Mutating a minibinder against a PAS domain-containing protein

The target was a PAS domain-containing protein from Pentapetalae.

Target sequence: MKGQEAVHGSGKRLKCAKNVEQEQENEEEEGGEEEEEEEGSELPSKPGNFYYPMVPSAFVVSDALEPDFPIIYVNTVFENFTGYRADEVLGRNCRFLQYRDPRAQRRHPLVDPVVVSEIRRCLEEGFEFQGELLNFRKDGTPLVNRLRLAPIHDDDGTVTHIIGIQVFSEANIDLSRVSVSGF

Starting binder: MKVKLRLYSDEYGTYYYDVIELPNGNKITRVYDENGRLVELSDQEGRPFARDSKKGRKILERLMELLEQ

The predicted pose of the binder on its target:
Amino acid sequence: MKGQEAVHGSGKRLKCAKNVEQEQENEEEEGGEEEEEEEGSELPSKPGNFYYPMVPSAFVVSDALEPDFPIIYVNTVFENFTGYRADEVLGRNCRFLQYRDPRAQRRHPLVDPVVVSEIRRCLEEGFEFQGELLNFRKDGTPLVNRLRLAPIHDDDGTVTHIIGIQVFSEANIDLSRVSVSGF
Amino acid sequence: MKVKLRLYSDEYGTYYYDVIELPNGNKITRVYDENGRLVELSDQEGRPFARDSKKGRKILERLMELLEQ
Repeated sequence: MKGQEAVHGSGKRLKCAKNVEQEQENEEEEGGEEEEEEEGSELPSKPGNFYYPMVPSAFVVSDALEPDFPIIYVNTVFENFTGYRADEVLGRNCRFLQYRDPRAQRRHPLVDPVVVSEIRRCLEEGFEFQGELLNFRKDGTPLVNRLRLAPIHDDDGTVTHIIGIQVFSEANIDLSRVSVSGF
Repeated sequence: MKVKLRLYSDEYGTYYYDVIELPNGNKITRVYDENGRLVELSDQEGRPFARDSKKGRKILERLMELLEQ
């Protein structure tokens, strides 16, 4: 009985309107000549390069006023790296990234329990967290998640949201059943 | 500078947006009403960060701080 199911509604914002009345970017080509060289981003091709800041990262926002910190937002980078679409993760706690088989809903044995415990403590106490942990794409491919969590306070000092920033990279891990003390 | 683009209109007026780029290259859409007030912060898929623009602004500010470290 975990409040994993976020029964809370999605946002009712002003977007979502069908824009049928005009070509929305007609005016843009008149003003913005030549500066937008939207050339695909350059490929990072350096060894040991998990660190460089100019790569867009995945980020997640969770609601800290609801039980178990349900996700209310993920960006497209998150979707691309994890293989999960936003509509299948909203309302859930991010721990599902620790499941190799998403249907099992069970943390994979190679995920470091000390890191997981520290994340939970930081969330519950409103502290920032920074560290790495093993995660998995929806298809079971292992990832290293260099995770940063930070609380957002309202004007009264109450933590209302948690931002999660993730830099994912492929994990070079042998996933054959290495026993944890013979299990 | 950057021109806000028309996004849509409803019974309360016309809404405009621009796109800003964060230090790490992520892009955020800011939506304004016709009085220039920020009414929504979202990604380029139209997903808002929070339930209202005031909370969205705080999230954006914090995100920019974190990314500049």

All structures and binding outcomes here were computed, and none was measured in an experiment.

Step 1. F49Y added a hydroxyl to the binder's Phe49, a loop residue resting against target Tyr73. The mutation was predicted to destabilize the complex severely. No reliable binding pose emerged, so the cause is uncertain, though the site may lack room for a polar ring tip.

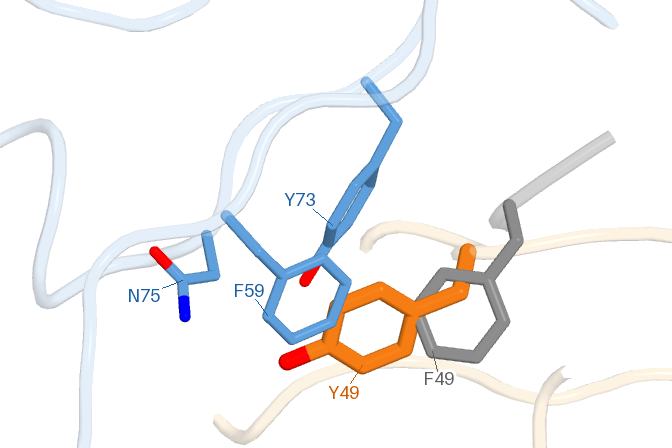
F49Y overlaid on the parent pose near target Phe59, Tyr73 and Asn75, with the old side chain gray, the new one orange and target residues blue. Each close-up shows one of several predicted models, with close polar atoms joined by dashes; the text counts only contacts that most of the models share.

Step 2. D43F replaced the binder's Asp43, a strand residue that lay against target Tyr73 and hydrogen-bonded to it. Strong destabilization was predicted, and the variant could not be placed with confidence. Phenylalanine is bulkier and cannot make that bond, and either difference could have mattered.

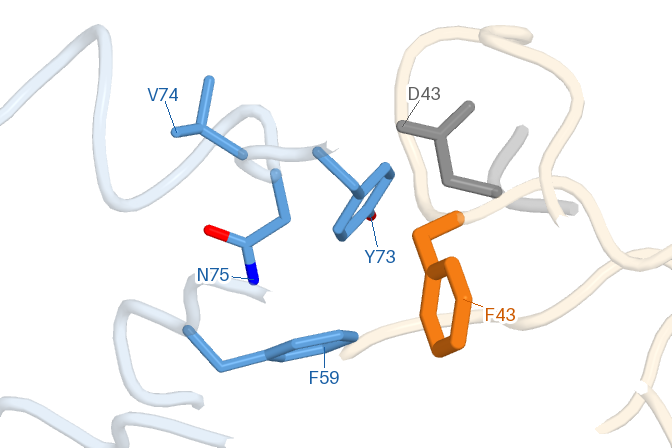
D43F overlaid on the parent pose near target Phe59, Tyr73, Val74 and Asn75.

Step 3. I59M altered the binder's helix, where Ile59 nestled among target Val61, Ile152, His161 and Ile163. Predicted stability was essentially unchanged, and the parent sequence was kept. Methionine reached the same four residues in a shifted pose, suggesting that this largely hydrophobic patch accepts another nonpolar side chain of similar size.

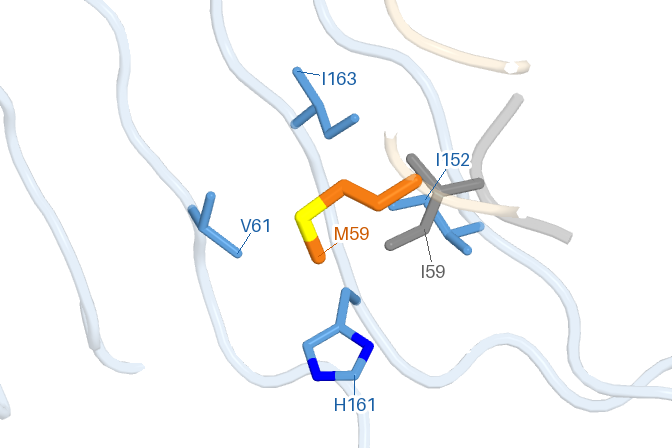
I59M with target Val61, Ile152, His161 and Ile163.

Step 4. R47Q removed the charge of the binder's loop residue Arg47, which leaned on target Tyr73, hydrogen-bonded to the Val74 backbone and formed a salt bridge with Glu79. This was predicted to destabilize the complex greatly. The pose became uncertain, plausibly because the shorter, neutral glutamine could not supply all three interactions.

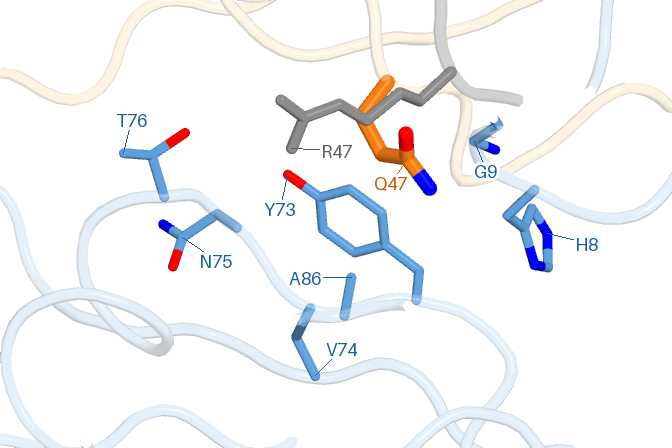
R47Q near target Tyr73, Val74, Asn75 and Thr76.

Step 5. E40K reversed the charge of the binder's Glu40, a strand residue that only grazed target Arg13 and Leu14. The mutation was predicted to stabilize the complex, and the variant became the parent sequence. The pose shifted, but Lys40 found no lasting partner, so contacts do not explain the gain. Added positive charge may suit this acidic target.

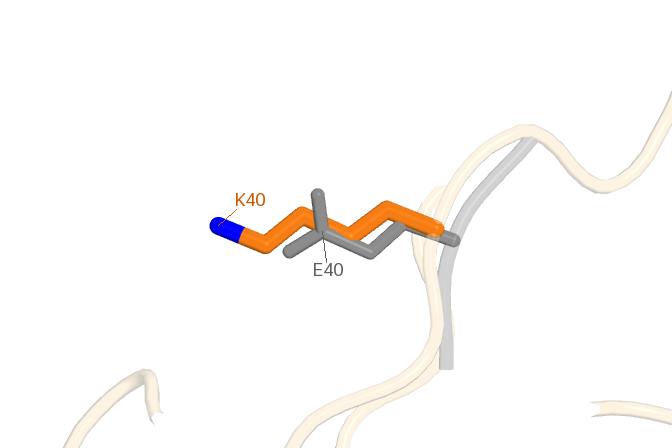
E40K with the old binder overlaid on the new pose and no target residue close enough to draw.

Step 6. D10N neutralized Asp10, in the binder's first strand, which had no persistent target contact. The complex was predicted to lose stability. Asn10 also stayed clear of the target, while binder Phe49 reached target Phe59 in a shifted pose. The cause was unclear, but removing negative charge was evidently no general recipe.

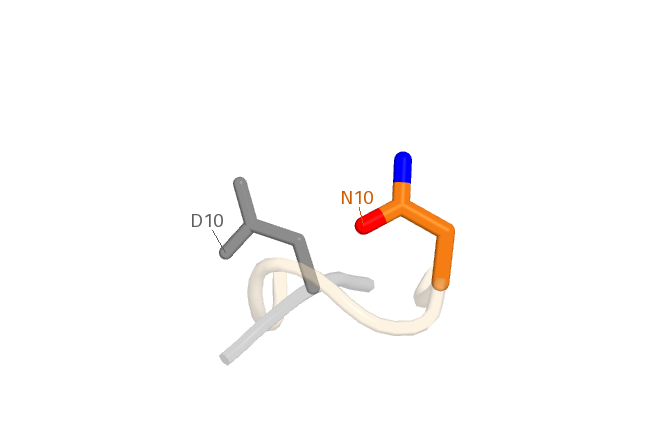
D10N with the old binder overlaid on the new pose and no target residue near enough to show.

Step 7. A50T enlarged the binder's Ala50, a loop residue with no regular partner on the target. A large destabilization was predicted. Thr50 merely brushed target Ile72 and His161, which hardly accounts for the loss; its branched side chain may have strained the loop.

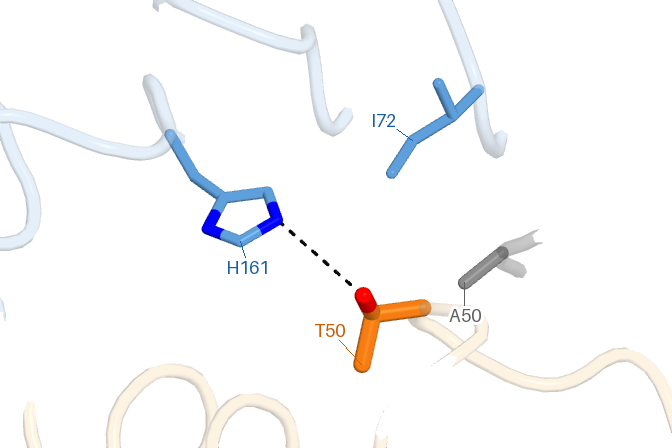
A50T beside target Ile72 and His161.

Step 8. R62W replaced the binder's helical Arg62, which paired with target Glu128 and lay across Ile152 and Ile163. The mutation was predicted to destabilize the complex sharply. Trp62 kept only the Ile163 contact, and as the pose moved, binder Leu66 lost target Ala150 and binder Leu67 lost target Ile165. The rigid ring probably disturbed the helix's seating, besides forfeiting the salt bridge.

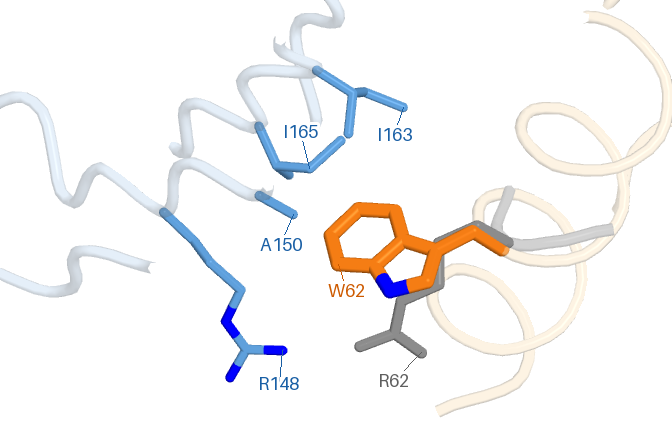
R62W with the old binder overlaid on the new pose, near target Arg148, Ala150, Ile163 and Ile165.

Step 9. R47Q was tried again, now alongside E40K, with binder Arg47 still engaging target Tyr73, Val74 and Glu79. It was predicted to destabilize the complex, though less drastically than before. Gln47 retained the Tyr73 packing in a shifted pose, and binder Lys55 reached target Thr160. The missing hydrogen bond and salt bridge likely explain the loss.

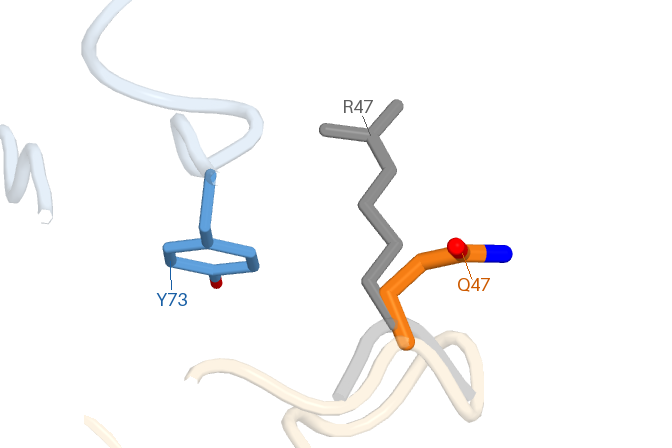
R47Q beside target Tyr73, with the old binder overlaid on the new pose.

Step 10. N26M changed the binder's Asn26, a strand residue that touched target Pro56 and Phe59 and hydrogen-bonded to the Ser57 backbone. The prediction was a more stable complex, and the mutation joined E40K in the parent sequence. Met26 lay against target Phe59 and Asn75, while the pose shifted and the binder's helix exchanged some contacts. A flexible nonpolar chain beside the Phe59 ring apparently outweighed the lost bond.

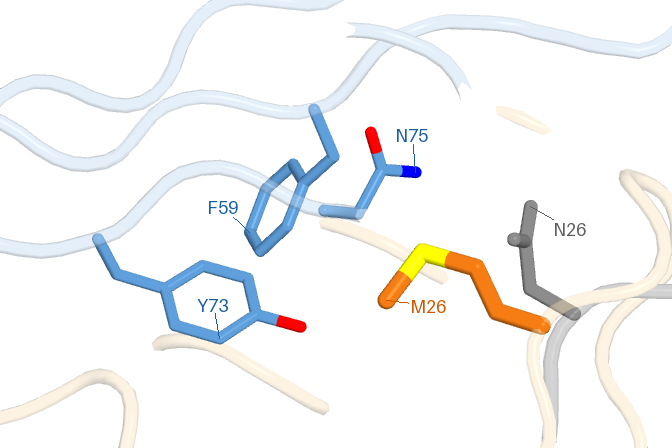
N26M near target Phe59, Tyr73 and Asn75, with the old binder overlaid on the new pose.

Step 11. M26Q put an amide in place of the binder's Met26, which contacted target Phe59 and Asn75. Predicted stability fell steeply. Yet in a shifted pose, Gln26 kept both contacts and added hydrogen bonds to target Tyr73 and Asn75. Those bonds may not have repaid the cost of drawing an amide out of water, consistent with methionine also surpassing asparagine.

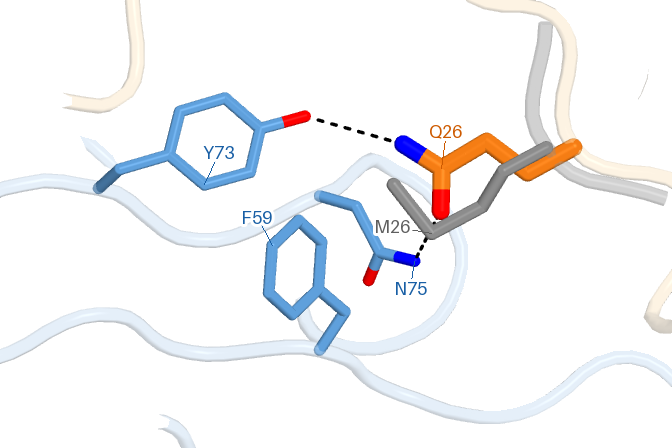
M26Q near target Phe59, Tyr73 and Asn75, with the old binder overlaid on the new pose.

Step 12. I59T shortened the binder's Ile59, then seated against target Ile152, His161 and Ile163. This was predicted to destabilize the complex. The pose moved and binder Ala50 met target His161, but Thr59 only skimmed its neighbors. Unlike methionine, threonine was probably too small and polar for the patch.

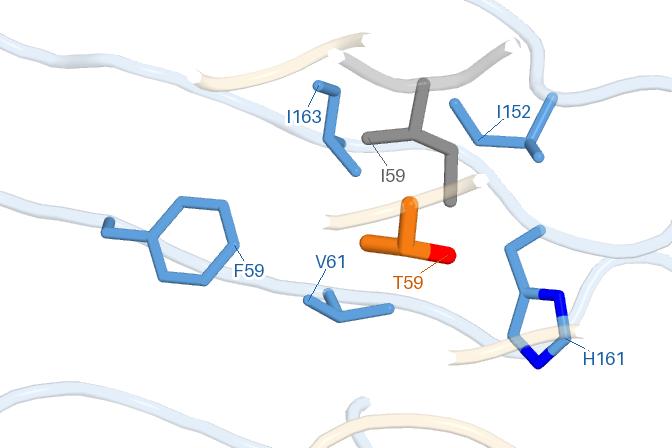
I59T with target Phe59, Val61, Ile152, His161 and Ile163.

Step 13. R47P introduced proline at the binder's Arg47, which in this parent sequence rested only on target Tyr73. A severe loss of stability was predicted, with no dependable pose. Proline lacks arginine's reach and charge, as glutamine did, and may also have distorted the loop.

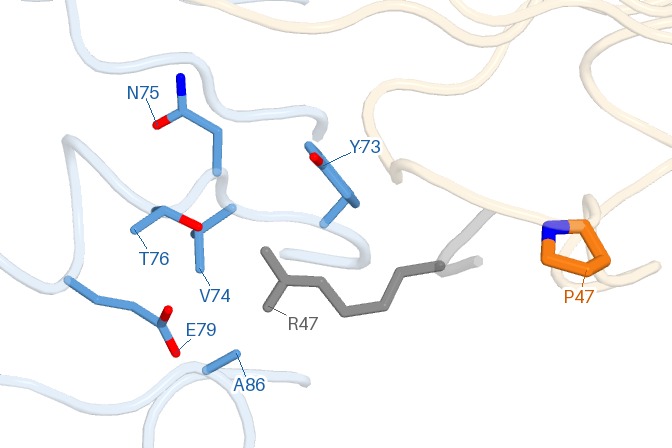
R47P overlaid on the parent pose near target Tyr73, Val74 and Glu79.

Step 14. L5K placed a charge at Leu5, in the binder's first strand, which made no sustained target contact. The mutation was predicted to leave stability about the same and was not retained. The pose shifted and binder Ile59 met target Phe59, but Lys5 remained unengaged, which may explain the indifference.

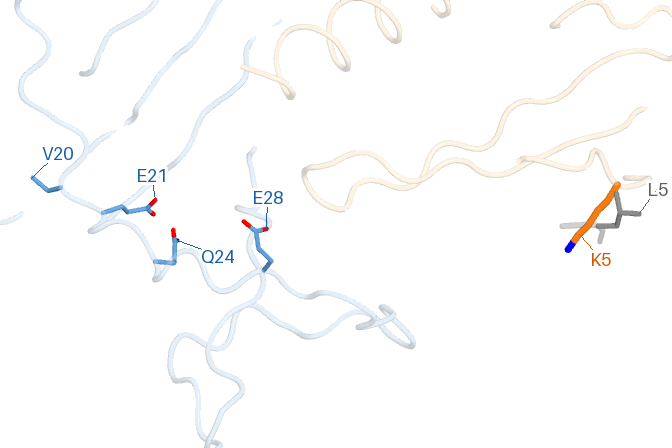
L5K near target Val20, Glu21, Gln24 and Glu28.

Step 15. I20N made the binder's Ile20, another strand residue without a steady target partner, polar. Destabilization of the complex was predicted. In the shifted pose Asn20 scarcely reached target Glu25, so contacts offer little explanation. Asparagine favors strands less than isoleucine and may have weakened the binder's fold.

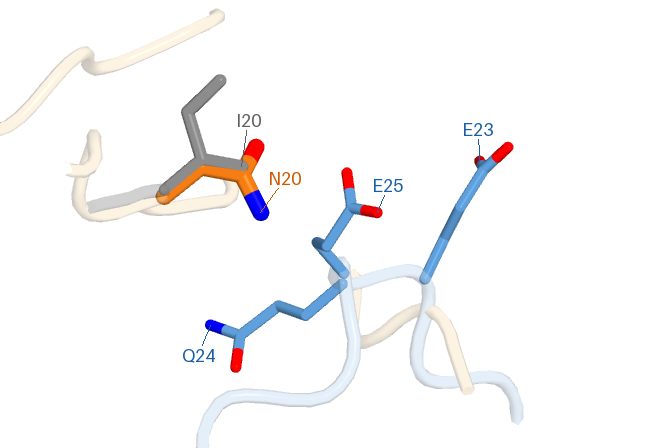
I20N near target Glu23, Gln24 and Glu25, with the old binder overlaid on the new pose.

Step 16. F49W enlarged the binder's Phe49, still resting on target Tyr73. It was predicted to destabilize the complex. Trp49 touched both Phe59 and Tyr73 of the target, and the shifted binder gained contacts elsewhere, so lost packing was no explanation. As with tyrosine, a larger ring bearing a polar group may have fitted poorly.

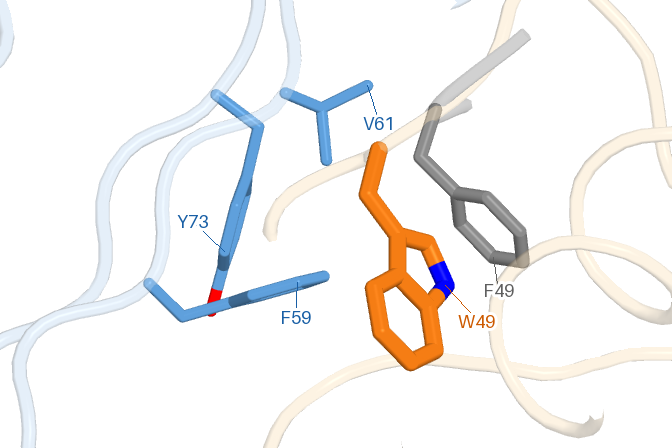
F49W with target Phe59, Val61 and Tyr73.

Step 17. R51S trimmed the binder's loop residue Arg51, which formed a salt bridge with target Asp63 and lay against Leu65 and His161. The mutation was predicted to stabilize the complex and was carried forward. Ser51 made no lasting contact, and in the new pose binder Ile59 gained target Phe59 while binder Lys55 left target Thr160. Removing the long side chain may have let the helix settle better.

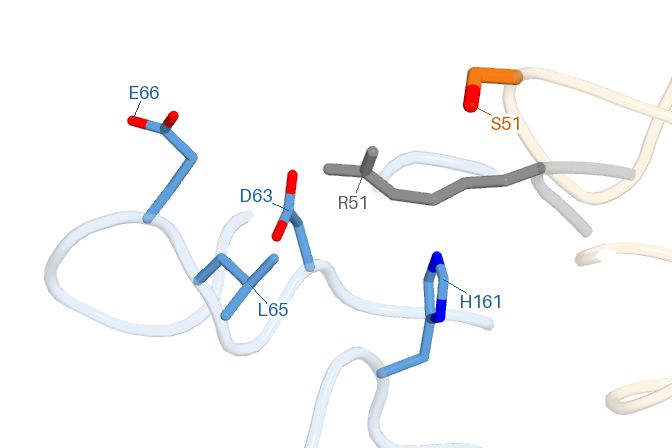
R51S near target Asp63, Leu65, Glu66 and His161.

The best design combined N26M, E40K and R51S. It was predicted to form a far more stable complex than the starting binder, with a confidently modelled interface.

Final binder: MKVKLRLYSDEYGTYYYDVIELPNGMKITRVYDENGRLVKLSDQEGRPFASDSKKGRKILERLMELLEQ

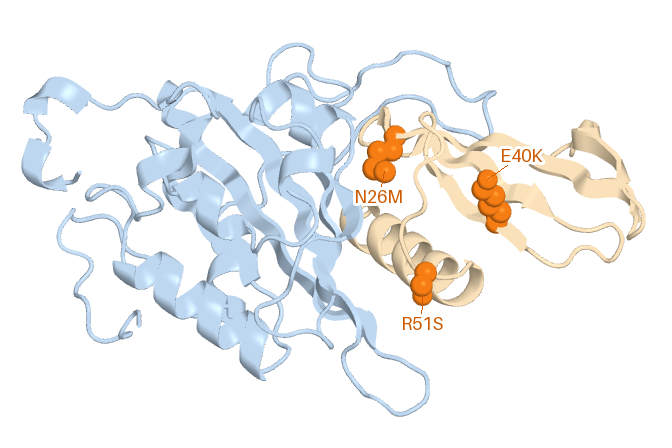
The final complex, with the target pale blue, the binder pale orange and the mutated side chains as orange spheres.

The predictions favor a binder that covers two neighboring surfaces. On the target's hydrophobic strand face, binder position 59 needs a sizeable nonpolar side chain, isoleucine or methionine, against target Val61, Ile152, His161 and Ile163. Binder Leu63, Leu66 and Leu67 extend this packing to target Ile165, although they were never varied. Binder Arg62 supplies both packing and a salt bridge to target Glu128.

Around target Phe59 and Tyr73, the predictions favor binder Met26 and Phe49, with Asp43 hydrogen-bonding to target Tyr73 and Arg47 reaching target Val74 and Glu79. They also prefer lysine at binder position 40 and small residues at 50 and 51, and favor keeping Asp10 and Ile20, although none of these held a steady target contact.

The binder changes to avoid are amides at 26, threonine at 50 or 59, larger rings at 49, aromatics at 43 or 62, and loss of Arg47. Extra contacts alone did not bring greater predicted stability against this target.